Designing a minibinder against a Bacillaceae nuclease domain protein

The target is a Phage-Barnase-EndoU-ColicinE5/D-RelE like nuclease 3 domain-containing protein from Bacillaceae.

Target sequence: MNFEQIGVINDTVINQLNLTISPTPIFIGKSNIDHMIKEHPEDFNKYGCYLEEIISSPDYVSLHPNNGSIQYIKVFFDEDNEKHVLVAVRATKKGVFFARSLFVMSDLKVKSYTNKGMLKKCVVPKQKTTTE

Starting minibinder: RRTRLRRRLAGLDDDELLDEVARLIREAPRQGDSEFAADINALANIFGSQPPDESEAAFAARVRRWIDQ

Structure prediction before any mutation:
Amino acid sequence: MNFEQIGVINDTVINQLNLTISPTPIFIGKSNIDHMIKEHPEDFNKYGCYLEEIISSPDYVSLHPNNGSIQYIKVFFDEDNEKHVLVAVRATKKGVFFARSLFVMSDLKVKSYTNKGMLKKCVVPKQKTTTE
Amino acid sequence: RRTRLRRRLAGLDDDELLDEVARLIREAPRQGDSEFAADINALANIFGSQPPDESEAAFAARVRRWIDQ
């Protein structure tokens, strides 16, 4: 079973979400991948290969209001349909961050996040706005 | 065996133990010593699978139990 670093919570995200942490690694292990497959198998089958890209080059970031997850959101186009793919990153006790969930946001959830001003545009990276 | 890991963590209370393990996961390079690196990777997997409502004492006990196997 391999444990690896898949990204960094960088200063852009920290500043955009007004977080009180320093830049820190994001990790992923087999249990996290198994959870992603179990919870949203079709989403993971299609977008799981983009985990690192979503974290390194999100279109938006959001802070989950109830559980504090840092949500990395990237827009993909699937047969002319816009898909917001979300990767949820959360700390364990003692501040070790893991990617824990990957799923496609429902249209209702996208509209809700938009209306609440929760989608924070990520300014620094140049973005590909299409699936490879 | 995990002798280097046991020495590093010897005498620490639960809070200190978990702080030091978290630091090793975040910062220690895992090169040059495959046994110690494998131990840190195993601890990282234990951290990554932590239930969100597990108490600190319960978590430390799981970590100690794994170290002592």

All structures and binding effects described here are computed predictions, not measurements.

Step 1. How do Ala22Ile and Arg30Val, both in the binder's second helix, affect the starting design?

Result: The variant ranks far worse. Ala22 only grazed the target's Lys94 and Val96, while Arg30 lay against its Phe3. The variant cannot be placed reliably, so its contacts are unknown. Both new side chains branch near the backbone, which may suit a helix poorly.

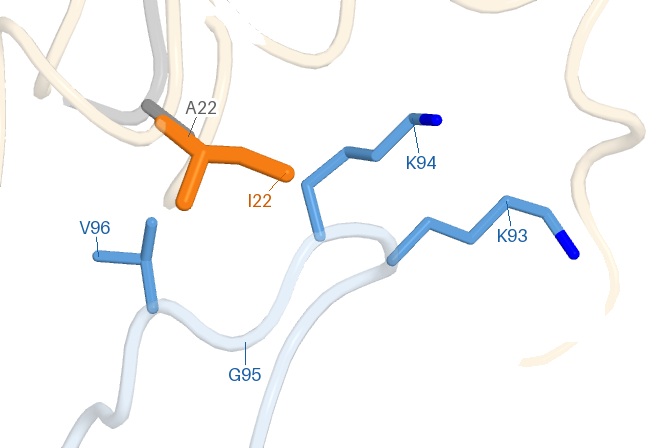
Ala22Ile overlaid on the earlier pose near target Lys94 and Val96, with the old side chain gray, the new one orange and target residues blue. Here and below, any dashes link polar atoms that lie close in one sampled model; the text counts only contacts that most of the models share.

Step 2. What happens with Asp19Tyr in the second helix and Ala44Val in the third?

Result: This pair underperforms the start in silico. Asp19 formed a salt bridge with the target's Lys94, and Ala44 touched its Phe3. Tyrosine cannot supply that charge, but with two swaps and no dependable pose, the cause stays open.

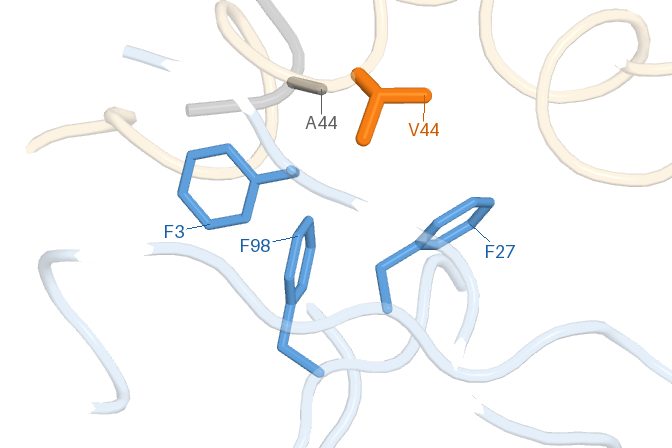
Ala44Val beside target Phe3, Phe27 and Phe98.

Step 3. How does the binder fare with Leu18Phe and Phe47Glu?

Result: It ranks far worse than the start. Leu18 rested against the target's Lys94, and Phe47 covered its Val96 and Phe98. The new pose is uncertain, but placing a carboxylate on that nonpolar patch would plausibly be costly.

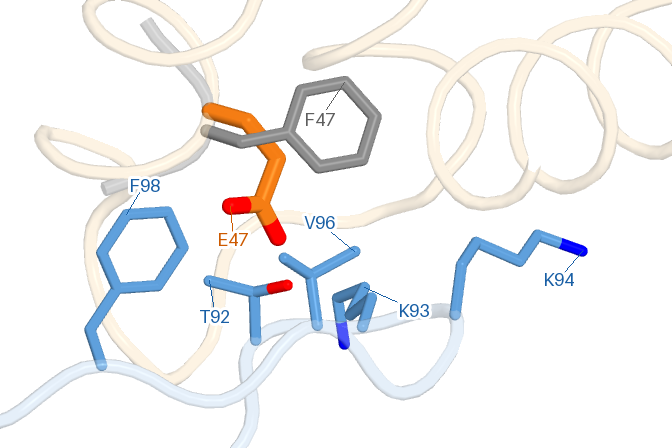
Phe47Glu overlaid on the earlier pose near target Thr92, Val96 and Phe98.

Step 4. What follows from combining Ile25Ala, Ala44Lys and Glu56Lys?

Result: The trio is predicted to destabilize the complex greatly, and no trustworthy pose emerges. Ile25 lay against the target's Phe3 and Phe27, Ala44 met Phe3, and Glu56, in the fourth helix, paired with Lys94. Lost nonpolar surface, a charge beside aromatic rings and repulsion from Lys94 could each contribute.

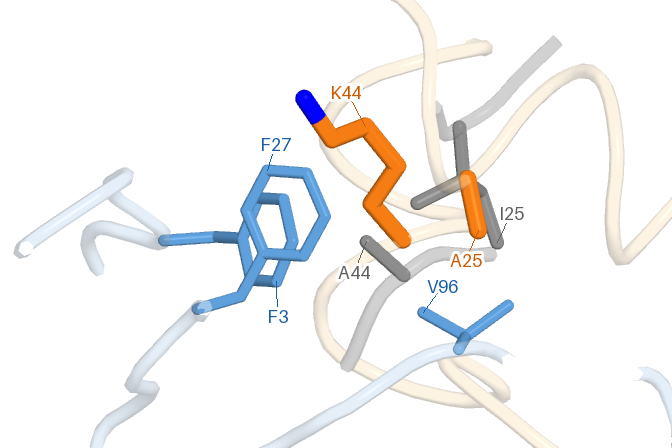
Ile25Ala and Ala44Lys overlaid on the earlier pose near target Phe3, Phe27 and Val96.

Step 5. What do Asn41Gln in the third helix and Pro52Glu in the following loop do?

Result: They outperform the start in silico, and both enter the running best. Asn41 only skimmed the target's Phe3, whereas the longer glutamine settles against it. Pro52 had no lasting partner, but Glu52 hydrogen bonds to the target's Asn67 and lies along Arg90. The binder's Pro29 and Gln50 also gain contacts. Added reach may help at either swapped position.

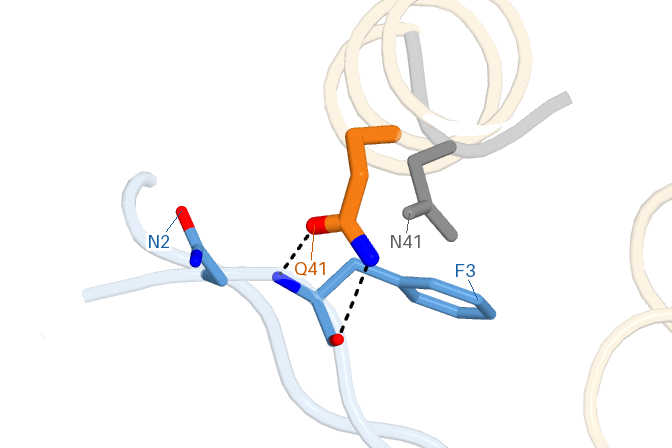
Asn41Gln beside target Asn2 and Phe3.

Step 6. How do Phe47Met and Glu52Gln compare with the running best?

Result: They rank worse. Met47 keeps the target's Thr92 and Val96 but loses Phe98, which the phenylalanine ring reached. Neutral Gln52 gives up the hydrogen bond to Asn67 and only brushes Arg90 and Lys93. The ring, the negative charge or both may matter.

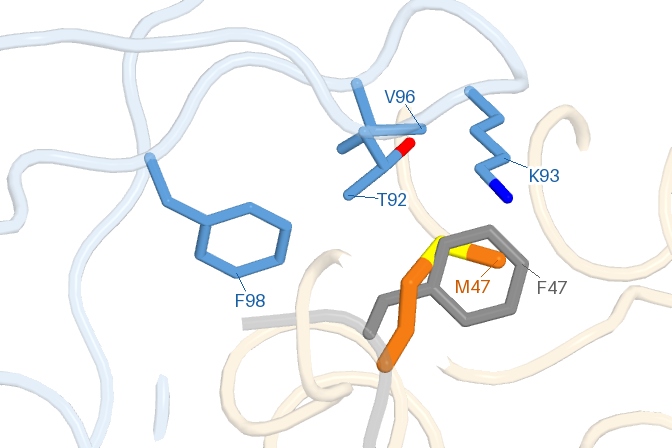
Phe47Met among target Thr92, Val96 and Phe98.

Step 7. What is the effect of Gln41Asp with Gln50Arg?

Result: The pair underperforms by a wide margin in silico, leaving the pose unresolved. Gln41 lay on the target's Phe3, while Gln50, in the loop, touched Thr92 and Lys93 and made hydrogen bonds with Lys93 and Arg100. Aspartate is short and charged for a ring contact, and arginine may be repelled by those basic residues.

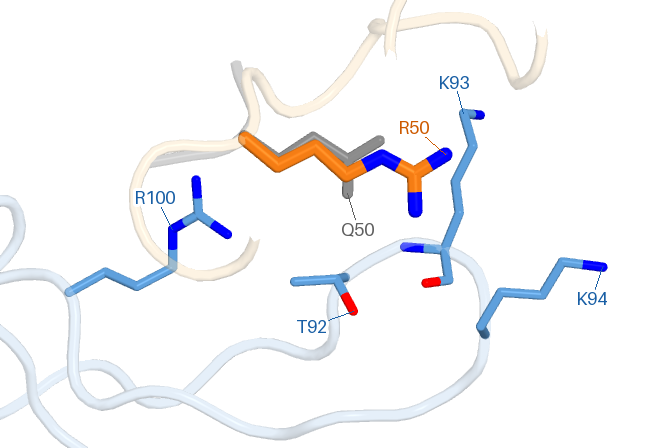
Gln50Arg overlaid on the earlier pose near target Thr92, Lys93 and Arg100.

Step 8. Where do Asp19Ser, Ala28Ser and Gly48Ala leave the design?

Result: It ranks far better, and all three swaps join the running best. Ala48, in the third helix, keeps glycine's backbone hydrogen bond to the target's Asn32 and adds a methyl against Phe98. Ser19 surrenders the salt bridge and just grazes Lys94, and position 28 has no steady partner before or after. Alanine's added contact and greater helix preference are a plausible explanation, though no variant isolates them. The Asp19 salt bridge appears dispensable.

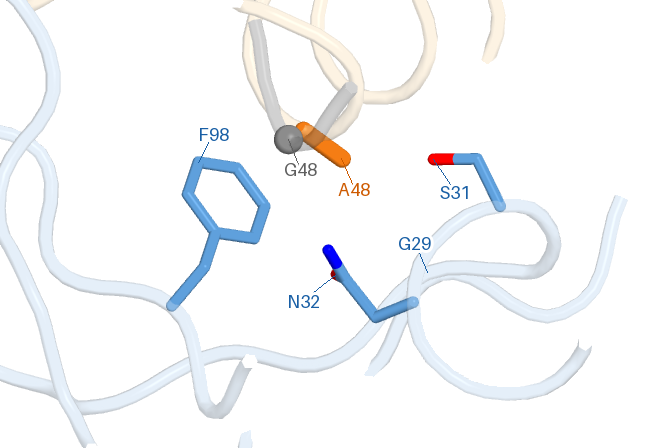
Gly48Ala near target Asn32 and Phe98.

Step 9. What comes of Ala44Leu together with Pro51Glu in the loop?

Result: These swaps are predicted to stabilize the complex, and both are carried forward. Ala44 touched only the target's Phe3, while leucine spans Phe3, Phe27 and Phe98. Glu51 lightly touches Lys93, where proline had no regular contact, and the binder's Ser19 now hydrogen bonds to Lys94. The gain could reflect nonpolar contact, acidity near a basic surface, or both.

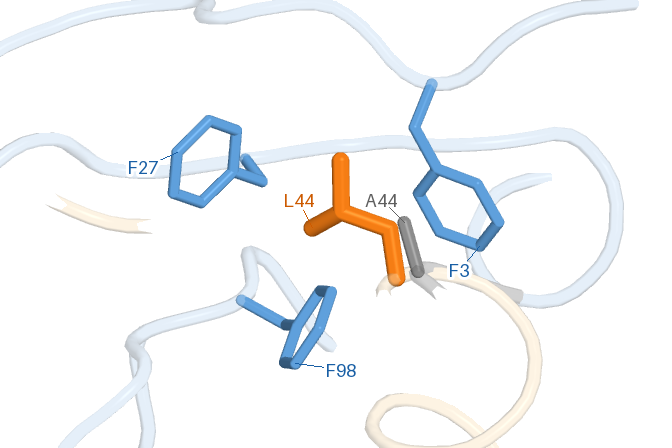
Ala44Leu among target Phe3, Phe27 and Phe98.

Step 10. How does the design respond to Arg26Leu in the second helix plus Leu44Val?

Result: It ranks far worse. Arg26 lay against the target's Pro25 and hydrogen bonded to the backbone of Lys94 and Gly95. Leucine touches Pro25 and Val96, but its side chain cannot make those bonds. Val44 retains Phe27 and Phe98 while losing Phe3, as do the binder's Gln41 hydrogen bond and Asn45 contact to that residue. Either set of losses could be responsible.

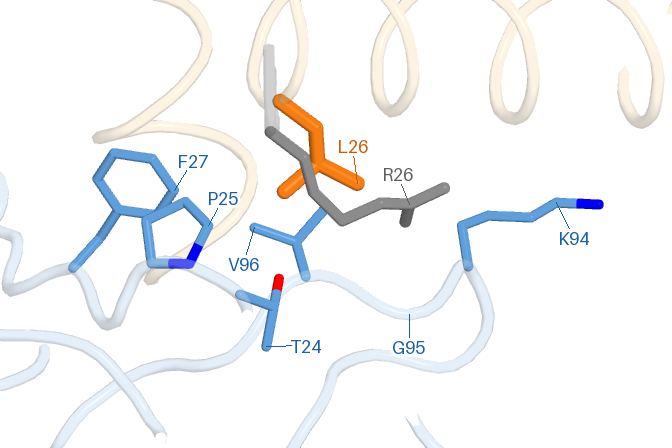
Arg26Leu near target Pro25, Lys94, Gly95 and Val96.

Step 11. What about Asn45Asp in the third helix with Gln50Leu?

Result: A large destabilization is predicted. Asp45 touches the target's Phe3 as asparagine did, and Leu50 adds Thr92 to glutamine's contact with Lys93. Elsewhere, the binder's Ser19 loses its bond to Lys94. These modest changes do not explain the size of the drop, though a charge beside Phe3 or a nonpolar group beside Lys93 may be unwelcome.

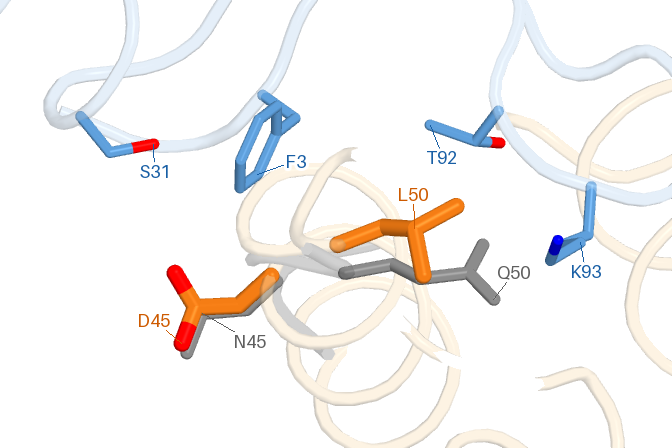
Gln50Leu and Asn45Asp near target Phe3, Thr92 and Lys93.

Step 12. How do Leu18Glu and Arg30Leu perform together?

Result: They heavily underperform the running best in silico. Glu18 replaces leucine's nonpolar contact with the target's Lys94 by a salt bridge, and Leu30 adds Glu4 and Gln5 to arginine's contact with Phe27. However, the binder's Asp15, Ser19 and Ala22 all lose their interactions with Lys94. The new salt bridge may disrupt an arrangement that already suited this lysine.

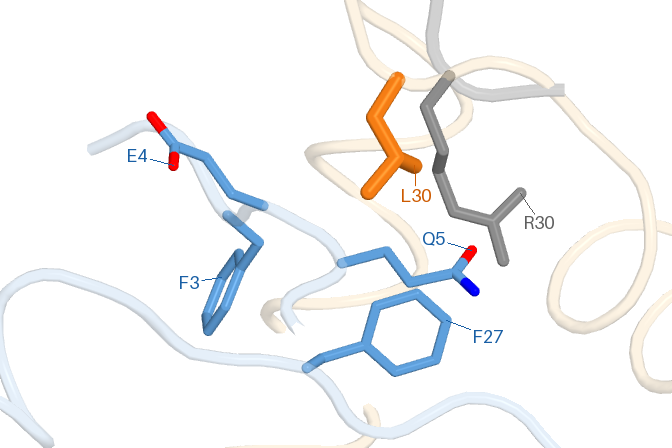
Arg30Leu near target Glu4, Gln5 and Phe27.

Step 13. What do Ser19Tyr, Arg26Ile and Gln50Asp do as a set?

Result: The set ranks far worse. Tyr19 loses serine's hydrogen bond to the target's Lys94. Ile26 still meets Pro25 but lacks arginine's bonds to the Lys94 and Gly95 backbone, echoing step 10. Asp50 trades side-on contact with Lys93 for a bond to its backbone and touches Thr92. The binder's Asp15 and Ala22 also release Lys94, so a looser hold on that loop is a likely cause.

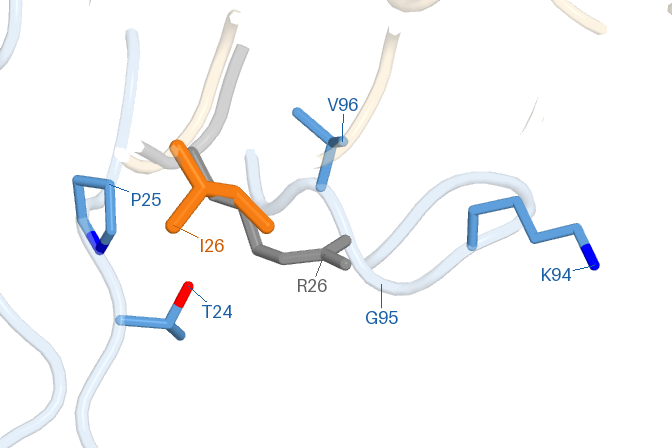
Arg26Ile near target Pro25, Lys94 and Gly95.

Step 14. What is the outcome of Ala48Tyr with Glu51Gln?

Result: They are predicted to destabilize the complex markedly. Tyr48 keeps alanine's contacts with the target's Phe3 and Phe98, reaches Ser31 and hydrogen bonds to Asn32. Gln51 loses glutamate's faint contact with Lys93. Meanwhile the binder's Asp15 and Ser19 let go of Lys94, and Arg26 of Gly95. The large ring may shift the binder, although the lost charge could also matter.

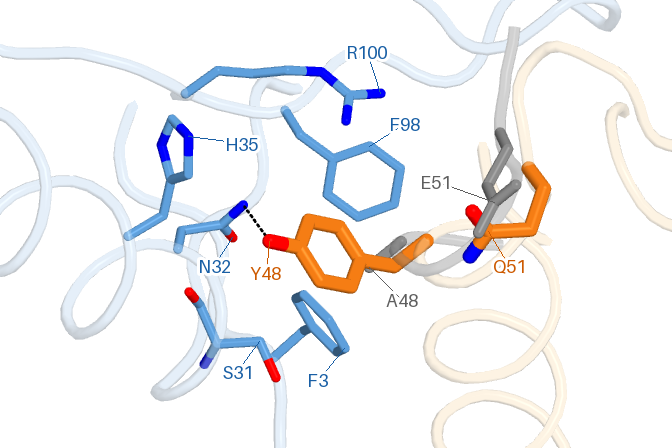
Ala48Tyr and Glu51Gln near target Phe3, Ser31, Asn32, Phe98 and Arg100.

Step 15. How does the design fare with Gly32Thr, in the loop after the second helix, and Leu44Gly?

Result: It outperforms the running best in silico and takes its place with both swaps. Binder position 32 has no steady target contact either way. Gly44 abandons leucine's broad aromatic contact and only skims the target's Phe3 and Phe98. In exchange, the binder's Ile25 regains Phe3, and Pro29 meets Gln5 and Pro25. The vacated space may let the second helix settle differently, or threonine may steady the loop. Leucine was evidently not essential to the gain that remains.

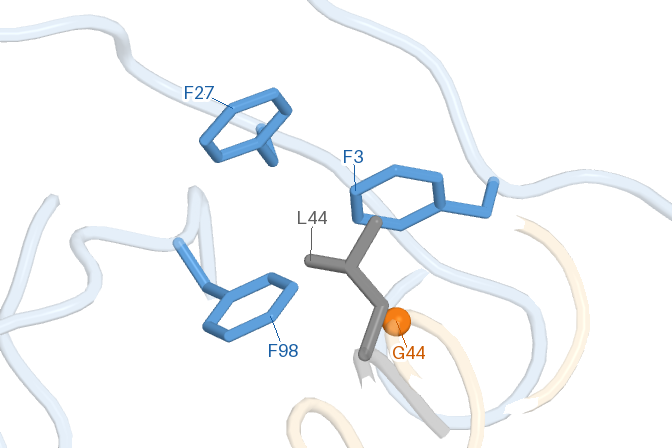
Leu44Gly beside target Phe3, Phe27 and Phe98.

Step 16. What do Asn45Gln and Gln50Glu change?

Result: The design ranks about the same, so neither swap is kept. Gln45 preserves asparagine's contact with the target's Phe3 and bond to the Lys30 backbone, adding a bond to the Met1 backbone. Where Gln50 only brushed the surface, Glu50 forms salt bridges with Arg90, Lys93 and Arg100. The contacts do not explain the tie, though the cost of removing water from charged groups may offset them.

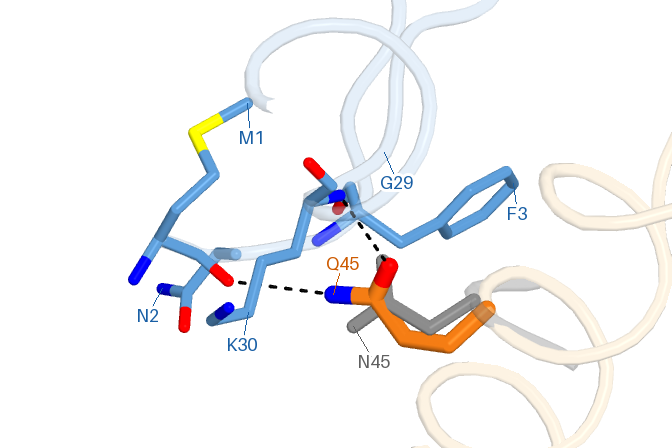
Asn45Gln near target Met1, Phe3 and Lys30.

Step 17. How do Ile40Val, in the third helix, and Gln50Asn compare?

Result: Predicted stability is essentially unchanged, and the running best stands. Val40 touches the target's Phe3 as isoleucine did. Asn50 sits closer against Thr92 and Lys93 than glutamine, bonding to the Lys93 backbone and, through its own backbone, to Arg100. The binder's Glu51 gains a salt bridge with Arg90, but Asn45 loses Phe3. Both conservative swaps seem tolerated.

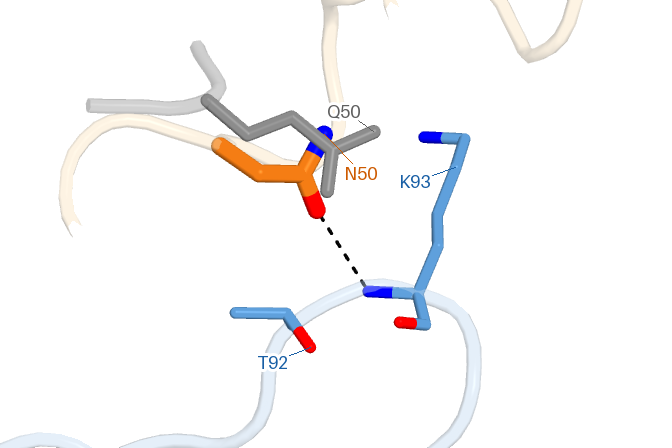
Gln50Asn beside target Thr92 and Lys93.

The overall best is the design from step 15, which ranks far better than the start and has a confidently predicted interface. It carries Asp19Ser, Ala28Ser, Gly32Thr, Asn41Gln, Ala44Gly, Gly48Ala, Pro51Glu and Pro52Glu.

Final sequence: RRTRLRRRLAGLDDDELLSEVARLIRESPRQTDSEFAADIQALGNIFASQEEDESEAAFAARVRRWIDQ

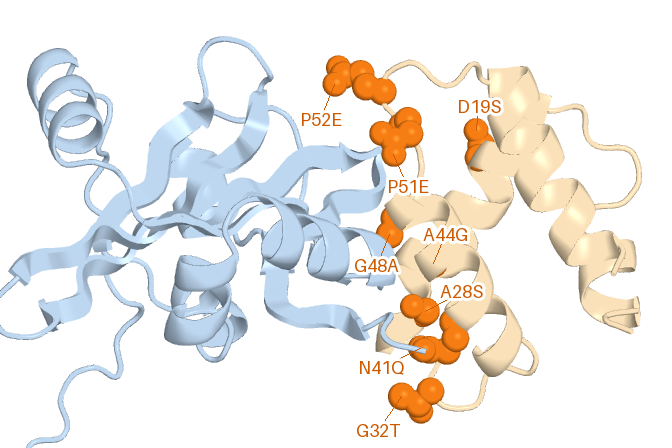
The whole final complex, with the target pale blue, the binder pale orange and side chains that differ from the start as orange spheres.

What does this target want from a binder? Because the swaps came in groups, each preference is an inference. The predictions favor surrounding the target's Lys94 with acidic Asp15 and Glu56, nonpolar Leu18 and Ala22, and small, polar Ser19, while Arg26 hydrogen bonds to its backbone. Designs with a nonpolar residue at binder position 26 or tyrosine at 19 rank worse.

On the target's nonpolar surface of Phe3, Phe27, Val96 and Phe98, the predictions favor Ile25, Pro29, aromatic Phe47 and small Ala48, with isoleucine or valine at 40 and neutral amides at 41 and 45. Position 44 follows no simple size rule: glycine and leucine appear in improved designs, valine and lysine only in poorer ones.

Near the target's basic Arg90, Lys93 and Arg100, the predictions favor glutamates at binder positions 51 and 52 and accept glutamine, asparagine or glutamate at 50. They disfavor designs that add positive charge at 50 or 56, put charge against the aromatic patch, or gain local contacts while loosening the hold on Lys94.